Mutating a nanobody against a PsbP C-terminal domain-containing protein

The target is a PsbP C-terminal domain-containing protein from unclassified Acidobacteriota, possibly just one domain of it: MRRPVALAVVLLTLAVSASAKEYQSSFGFTVDIPDNWLALTKLAIEENPALAGAPGANVGTLDPKVLQDLKAKVENGDFEMFFDRATSDAAFADNINVRVGQGKIPGTPDETKAKCTAYAQALAKFAKRTLAVAPCETRTVGALPMFYVEYEGFVAGTVTMQYQVARPDGKLIFLTATCKRASLDKFRPDFEAIVKSIRFS

The starting nanobody, numbered sequentially along its chain: QVQLVESGGGLVQVGGSLRLSCVVSGSDYDLGFIGWYRQAPGKRREMVADIINDGYTKYAGSVKGRFTISRDNAKKTSYLQMNNVKPEDTGVYYCRLVEGNDYWGQGTQVTVSS

The predicted pose of the binder on its target:
Amino acid sequence: MRRPVALAVVLLTLAVSASAKEYQSSFGFTVDIPDNWLALTKLAIEENPALAGAPGANVGTLDPKVLQDLKAKVENGDFEMFFDRATSDAAFADNINVRVGQGKIPGTPDETKAKCTAYAQALAKFAKRTLAVAPCETRTVGALPMFYVEYEGFVAGTVTMQYQVARPDGKLIFLTATCKRASLDKFRPDFEAIVKSIRFS
Amino acid sequence: QVQLVESGGGLVQVGGSLRLSCVVSGSDYDLGFIGWYRQAPGKRREMVADIINDGYTKYAGSVKGRFTISRDNAKKTSYLQMNNVKPEDTGVYYCRLVEGNDYWGQGTQVTVSS
Repeated sequence: MRRPVALAVVLLTLAVSASAKEYQSSFGFTVDIPDNWLALTKLAIEENPALAGAPGANVGTLDPKVLQDLKAKVENGDFEMFFDRATSDAAFADNINVRVGQGKIPGTPDETKAKCTAYAQALAKFAKRTLAVAPCETRTVGALPMFYVEYEGFVAGTVTMQYQVARPDGKLIFLTATCKRASLDKFRPDFEAIVKSIRFS
Repeated sequence: QVQLVESGGGLVQVGGSLRLSCVVSGSDYDLGFIGWYRQAPGKRREMVADIINDGYTKYAGSVKGRFTISRDNAKKTSYLQMNNVKPEDTGVYYCRLVEGNDYWGQGTQVTVSS
């Protein structure tokens, strides 16, 4: 059993790579999404209309009106969402949302610090308390520079992790993951793999 | 200079719908939060809805389920969709942007009539 566990670690890395499906975002990028995740995107709703009424099965406490408003926003192209079915439960639906915005990836340490300071101040005003915000930094993921910020989630017991990456036209893609802290050891590697798979072509 | 311009206010019948817009200029609009506040005559300005750049929202209890806040970061715009309006929704609606400093629009009047 323990010797197969070491072999299973090698097989797990291969299975994770083989168990993902390519997804073309309407926001102009492509990613690999694990098969056990649920996509709530314009294309997914068009291909399976029952999906638009059913993401709540694994999203926990969302009421039907909230789910309907979420569907309308996805259909309008406001954002896309992906849910990890393996880690989501009735308390919270562990998810990634994707939005497009403006701004720039910081090009210097001073710019990074300034963006991090402004971000932490805005988060504290929104939450009406100081939130733990760390890491907050510019990273290289694959060949792409990205801004990364991690903070205490607004739902108790959650963590939020956000990457911002520049599209070829200069707009930013925001990938914001929120998960239960208890899910983090499983969720974070999947999220990092998803972000690493981002490509523009 | 950061500027916020509200539009879409006016007269609306009880039970009706109205959509307010707030266009932001002079900011990259890539961090922080934007929200809607309202003030009835003789009352304090109160929060209606807030949305942060990751899409997370807060609502006043009196509007939850009837109003929806959204933001289009590409257009630097926030929307407040007001459905099933009530007389108590009458007031001046202000947008507020917070990104380090607080910025306020000039307000747009909403009047709910029978």

None of these binders has been made or tested, so every structure and binding effect is a computed prediction.

Q: Does D30S raise, lower, or preserve binding to the target?

A: It is predicted to preserve it. This CDR1 residue rests against the target's F174 as either aspartate or serine, so the negative charge seems dispensable here. The starting sequence remains the working design.

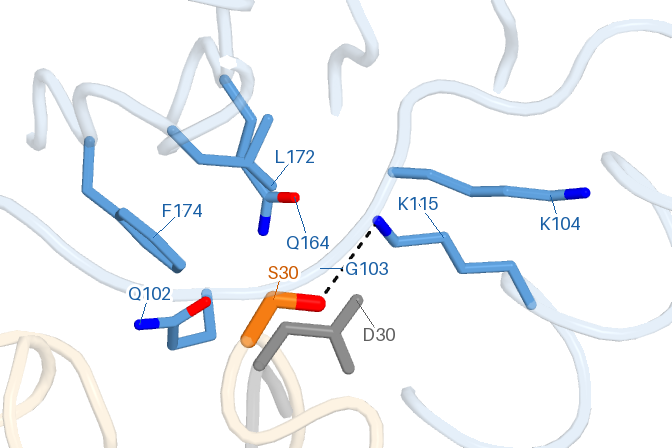
D30S near the target's F174 and K115, with the old side chain in gray, the new one in orange and target residues in blue. Here and below, any dashes link polar atoms that lie close in one sampled model; the description keeps to bonds found in a majority of the models.

Q: Does the G32R variant gain or lose affinity?

A: It loses a great deal of predicted affinity and is dropped. Glycine in CDR1 only grazes A122 on a target helix. Arginine presses against it, while the binder's D28 leaves the target's G103. A long, charged side chain probably suits this nonpolar spot poorly.

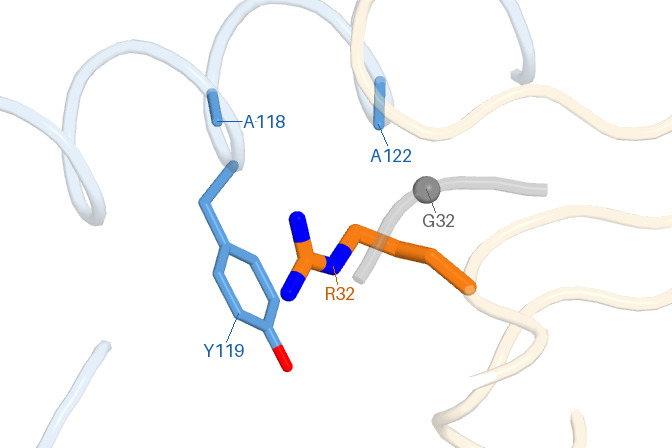
G32R beside the target's A118, Y119 and A122.

Q: Consider G32V/Y56R/N101D. What does it do to binding?

A: It lowers predicted binding, so the working design stands. Valine reaches the target's Y119 and A122, but in CDR2, arginine keeps only F154 of the two target phenylalanines that Y56 touches. In CDR3, position 101 gives up a faint contact with the target's K125. Losing the aromatic ring could matter, though no single mutation can be blamed.

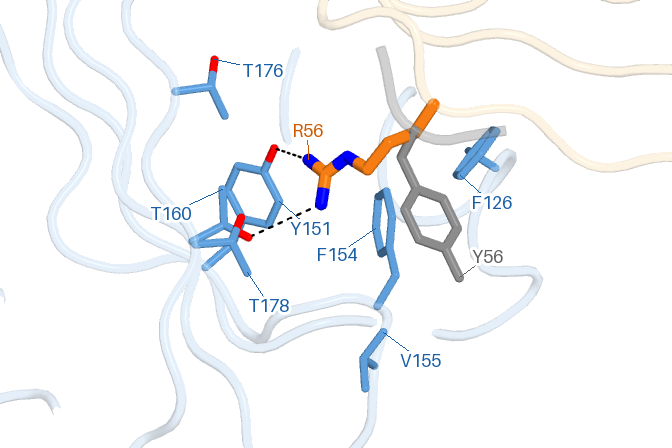
Y56R near the target's F126 and F154.

Q: Does D30Q/F33I/I51W make this binder stickier?

A: No, it is predicted to be far less sticky, with no reliable bound structure, and is set aside. The variant removes the CDR1 ring that lies against the target's K125 and F126, and puts a bulky tryptophan at a CDR2 position that hardly reaches the target. Either could be disruptive, but their effects cannot be separated from each other or from D30Q.

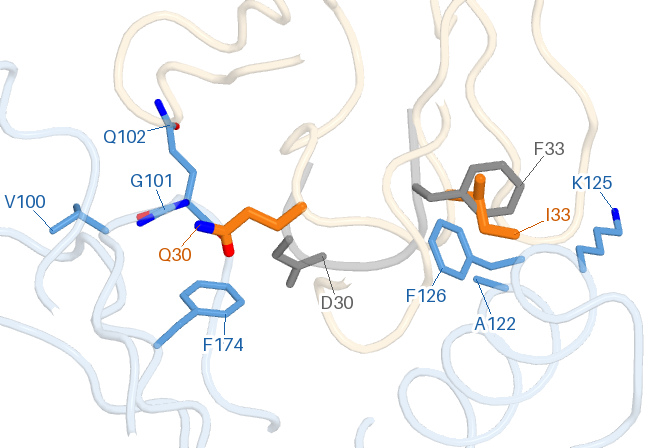
D30Q and F33I laid onto the earlier design's pose, near the target's F174, K125 and F126.

Q: After D54Y, does the binder hold the target more or less avidly?

A: More avidly, the prediction says, and this becomes the working design. Tyrosine in CDR2 gives up aspartate's hydrogen bond to the target's Y151, but keeps the backbone hydrogen bond to N97 and the contact with T176, and adds F154 and T160. Next door, the binder's N53 gains a hydrogen bond to the target's Q162. The ring likely fills the space over these target strands better than a short acid does.

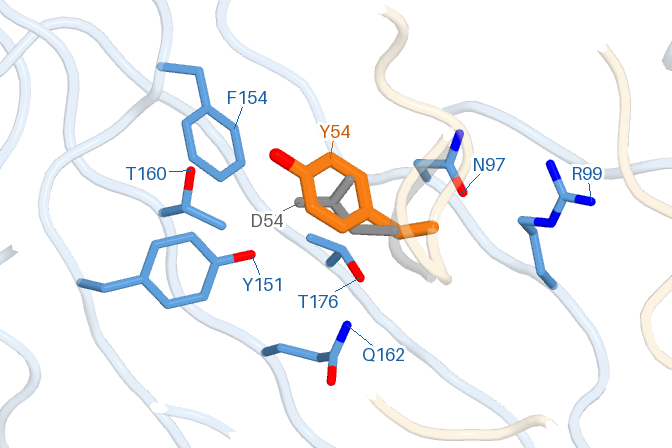
D54Y among the target's N97, Y151, F154, T160 and T176.

Q: Does G32F raise, lower, or preserve binding?

A: It lowers predicted binding and is not kept. The ring meets the target's Y119, A122 and L123, but the binder's L31 loses the target's K115 and Y119, and its V98 loses K125. In this setting, the added bulk seems to come at its neighbors' expense.

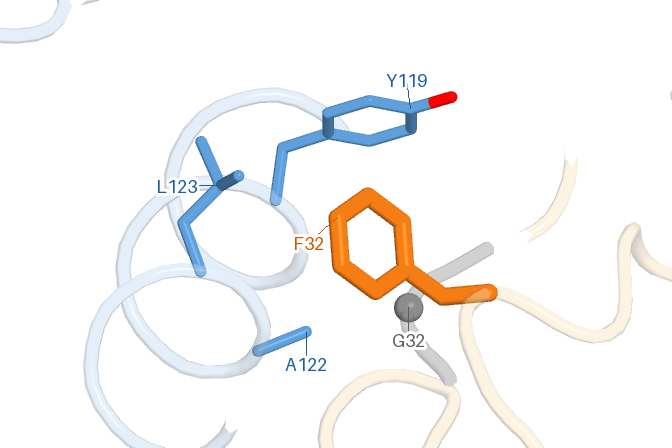
G32F against the target's Y119, A122 and L123.

Q: Does the G32L variant gain or lose affinity?

A: Neither; predicted affinity is about unchanged, and glycine stays. Leucine settles against the target's Y119 and A122, while the binder's D28 and V98 lose their contacts with the target's G103 and K125. The gains and losses may simply cancel.

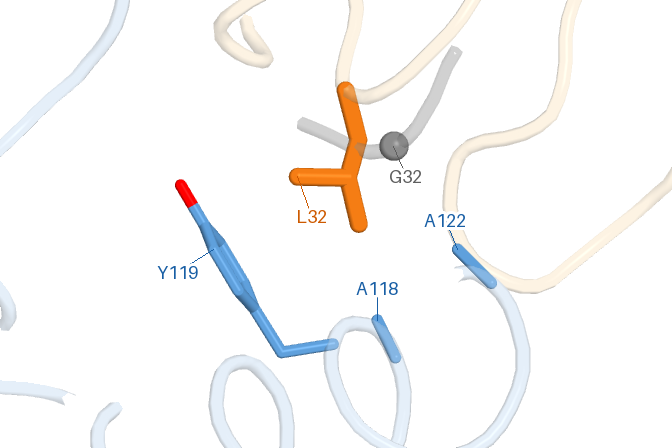
G32L beside the target's A118, Y119 and A122.

Q: Consider I52T/Y54V/Y56W. How does binding respond?

A: Predicted binding falls sharply, no dependable complex emerges, and the variant is discarded. In the working design, all three CDR2 residues touch the target's F154, and I52 and Y56 also touch F126. Shrinking two and enlarging the third plausibly spoils a shared hydrophobic fit.

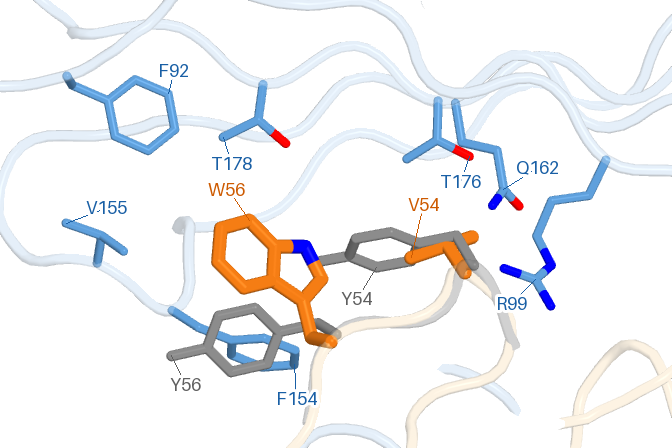
Y54V and Y56W near the target's R99, F154 and T176.

Q: Does V98E make this binder stickier?

A: No, it is modelled as much less sticky, with no trustworthy pose, so valine stays. This CDR3 residue lies against the target's A122 and K125. Glutamate might seem a natural partner for lysine, but the binder's D102 already forms that salt bridge. Position 98 probably needs to present a nonpolar surface.

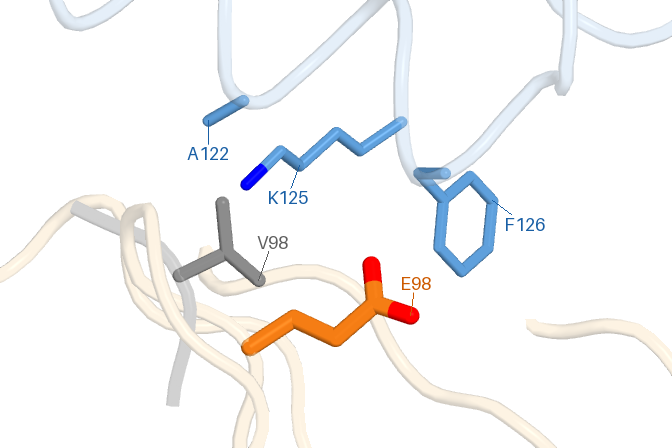
V98E near the target's A122, K125 and F126.

Q: After N53G/G55I/V98I, does the binder bind more or less avidly?

A: Far less avidly, by prediction, and without a credible bound structure. Glycine cannot make the side-chain hydrogen bonds that N53 offers the target's Y119 and Q162. Isoleucine adds bulk both at CDR2's G55, which just brushes the target's R99, and at V98. The culprit is unclear, and none of the three is kept.

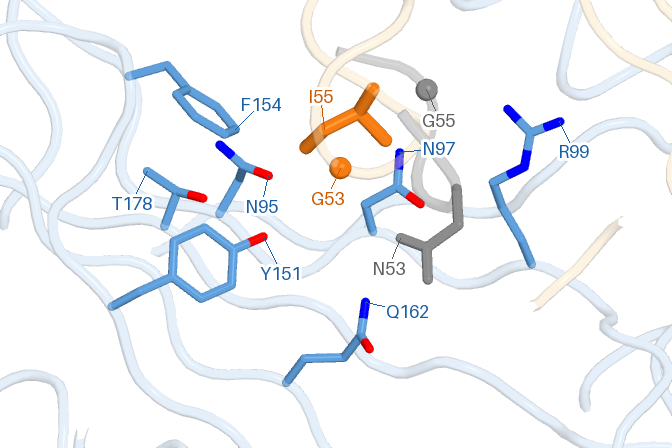
G55I and N53G laid onto the earlier design's pose, near the target's N97, R99 and Q162.

Q: Does I52L raise, lower, or preserve binding?

A: It raises predicted binding and joins D54Y in the working design. Both side chains touch the target's F126 and F154, and the binder's Y54 actually loses F154, so the contacts don't explain the gain. Leucine branches farther from the backbone and may sit more comfortably against the two rings.

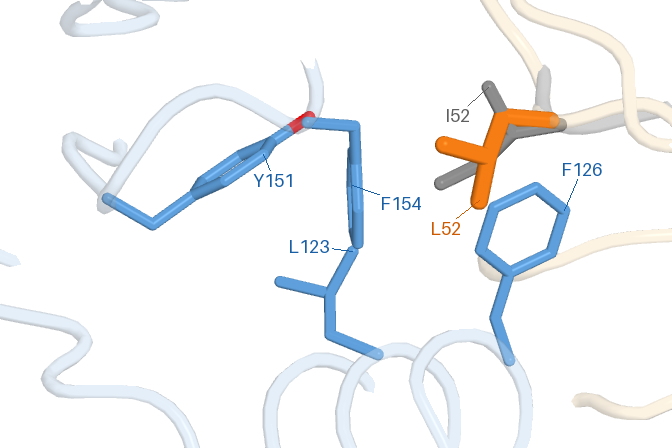
I52L near the target's L123, F126 and F154.

Q: Does the Y29V/G32F/F33L variant gain or lose affinity?

A: It gains predicted affinity, and all three CDR1 mutations enter the working design. F32 lies along the target helix at K115, A118, Y119 and A122, where glycine hardly touched. L33 keeps the old ring's contacts with the target's A122, K125 and F126, while V29 only skims Q102 and G103. The binder's D30 also reaches the target's K115, and its L52 reaches L123.

G32F alone was unfavorable earlier. Perhaps a smaller neighbor at 33 lets the ring fit, but positions 29 and 52 also differ now, so the credit belongs to the combination.

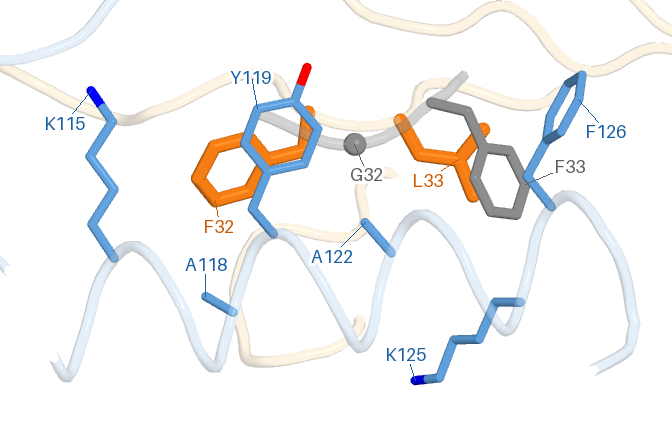
F33L and G32F along the target's K115, A118, Y119, A122, K125 and F126.

Q: Consider L33M. Does it raise, lower, or preserve binding?

A: It roughly preserves predicted binding, and leucine stays. Methionine keeps the target's F126 but lets go of A122 and K125. That suggests some latitude here, as long as a hydrophobic side chain meets F126.

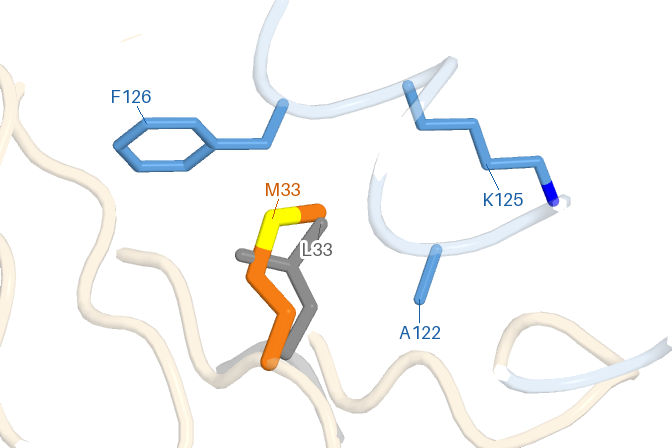
L33M beside the target's A122, K125 and F126.

Q: Does Y54L make this binder stickier?

A: No, it is predicted to be less sticky, so tyrosine is retained. Leucine keeps a backbone hydrogen bond to the target's R99, but loses the one to N97 and the contact with T176. The binder's N53 also loses its bond to the target's Q162. Being hydrophobic is apparently not enough, and tyrosine's shape may help position the loop.

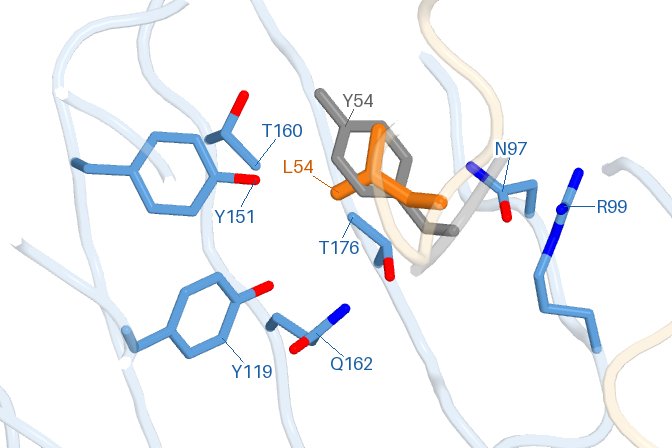
Y54L near the target's N97, R99, Q162 and T176.

Q: After G55Y, does the binder bind more or less avidly?

A: Much less avidly, in the model, and glycine stays. Tyrosine finds new partners in the target's L70 and F79, but the binder's N53 and Y54 lose their hydrogen bonds to the target's Q162 and N97. Glycine may permit a backbone shape or a close approach that CDR2 depends on.

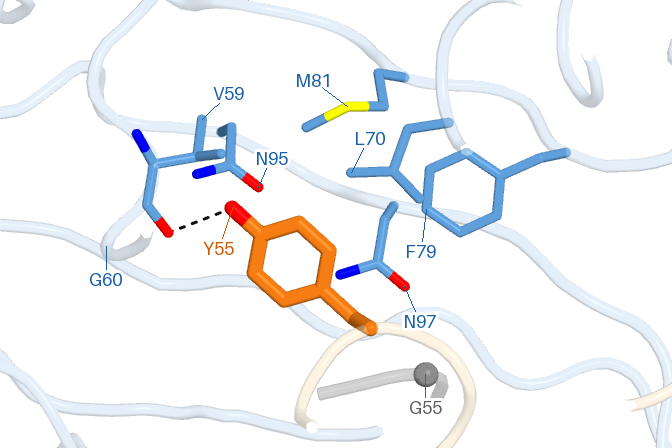
G55Y near the target's L70, F79 and N97.

Q: Does Y56I raise, lower, or preserve binding?

A: It lowers predicted binding and is not adopted. Isoleucine touches the target's F126 but no longer F154. The binder's Y54 trades its backbone hydrogen bonds with the target's N97 and R99 for a bond to Y151, and N53 loses the target's Q162. A ring spanning both phenylalanines likely steadies the whole loop.

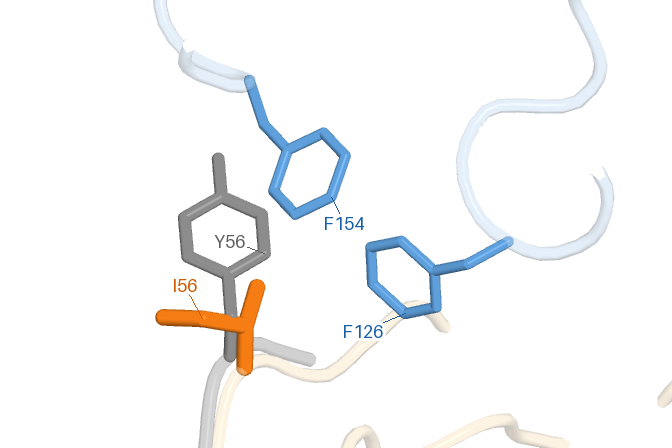
Y56I beside the target's F126 and F154.

Q: Does the D50G/L52E/N53R variant gain or lose affinity?

A: It suffers a large predicted loss, yields no convincing pose, and is dropped. In CDR2, D50 rests on the target's F126, L52 sits among L123, F126 and F154, and N53 makes hydrogen bonds. Putting a charge into that hydrophobic patch is probably costly, though the other two mutations could be just as harmful.

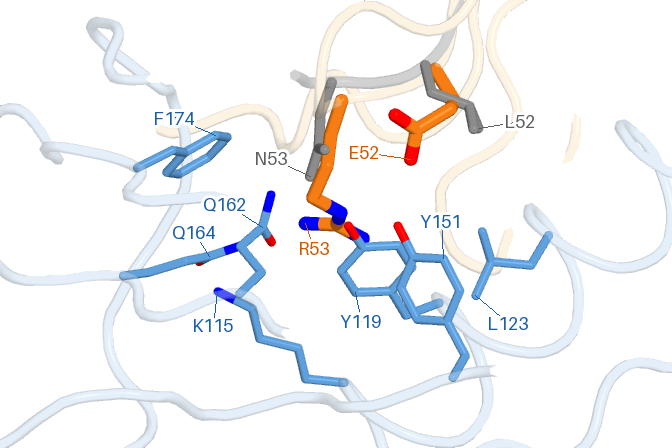
N53R and L52E laid onto the earlier design's pose, near the target's Y119, L123 and Q162.

Q: Consider V29Y/Y54F/Y56S. What happens to binding?

A: Predicted binding drops, and the working design is unchanged. Position 29 barely reaches the target either way. F54 touches the target's Y119, L123 and T176 but lacks the backbone hydrogen bonds to N97 and R99, and S56 misses F154. This resembles Y56I, so the drop cannot be pinned on the missing hydroxyl at 54.

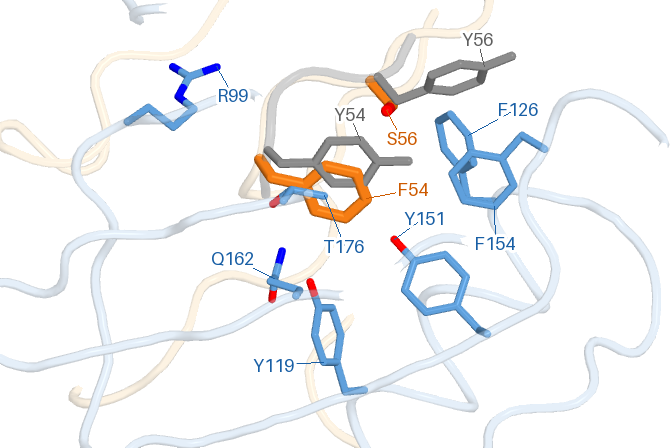
Y54F and Y56S near the target's R99, Y119, F126, F154 and T176.

The best design overall carries Y29V/G32F/F33L/I52L/D54Y and is predicted to bind far better than the start, with a confidently modelled interface: QVQLVESGGGLVQVGGSLRLSCVVSGSDVDLFLIGWYRQAPGKRREMVADILNYGYTKYAGSVKGRFTISRDNAKKTSYLQMNNVKPEDTGVYYCRLVEGNDYWGQGTQVTVSS

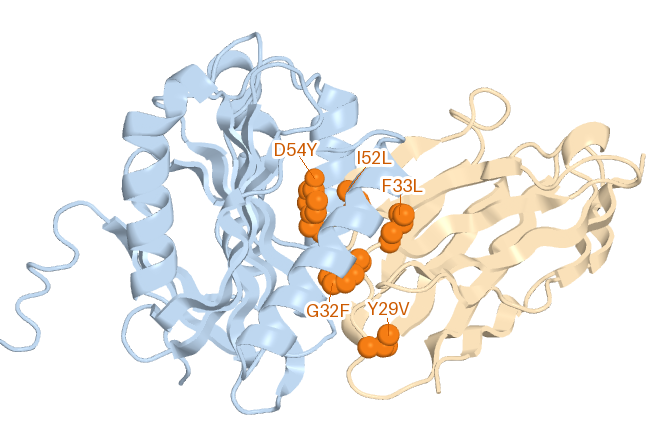
The final complex, with the target in pale blue, the binder in pale orange and the side chains that differ from the start as orange spheres.

The predictions favor a binder that covers the target's helical stretch from K115 to F126, and nearby F154, with well-fitted hydrophobic side chains. That means leucine at binder position 52, tyrosine at 56, valine at 98, and leucine or methionine at 33. Phenylalanine at 32 is favored only in company, here with V29, L33 and L52.

Against the target's strands, they favor tyrosine at 54, with backbone hydrogen bonds to N97 and R99, flanked by glycine at 55 and an asparagine at 53 that bonds to the target's Y119 and Q162. In the final model, the binder's framework residues R71 and N73 add hydrogen bonds along the target's R99 to Q102, and its D30 and D102 form salt bridges with the target's K115 and K125.

What the predictions disfavor is arginine at binder position 32, glutamate at 98, a bulky residue at 55, and aliphatic replacements for the tyrosines at 54 and 56. New contacts seem worth having only when the hydrogen bonds and packing around them largely survive.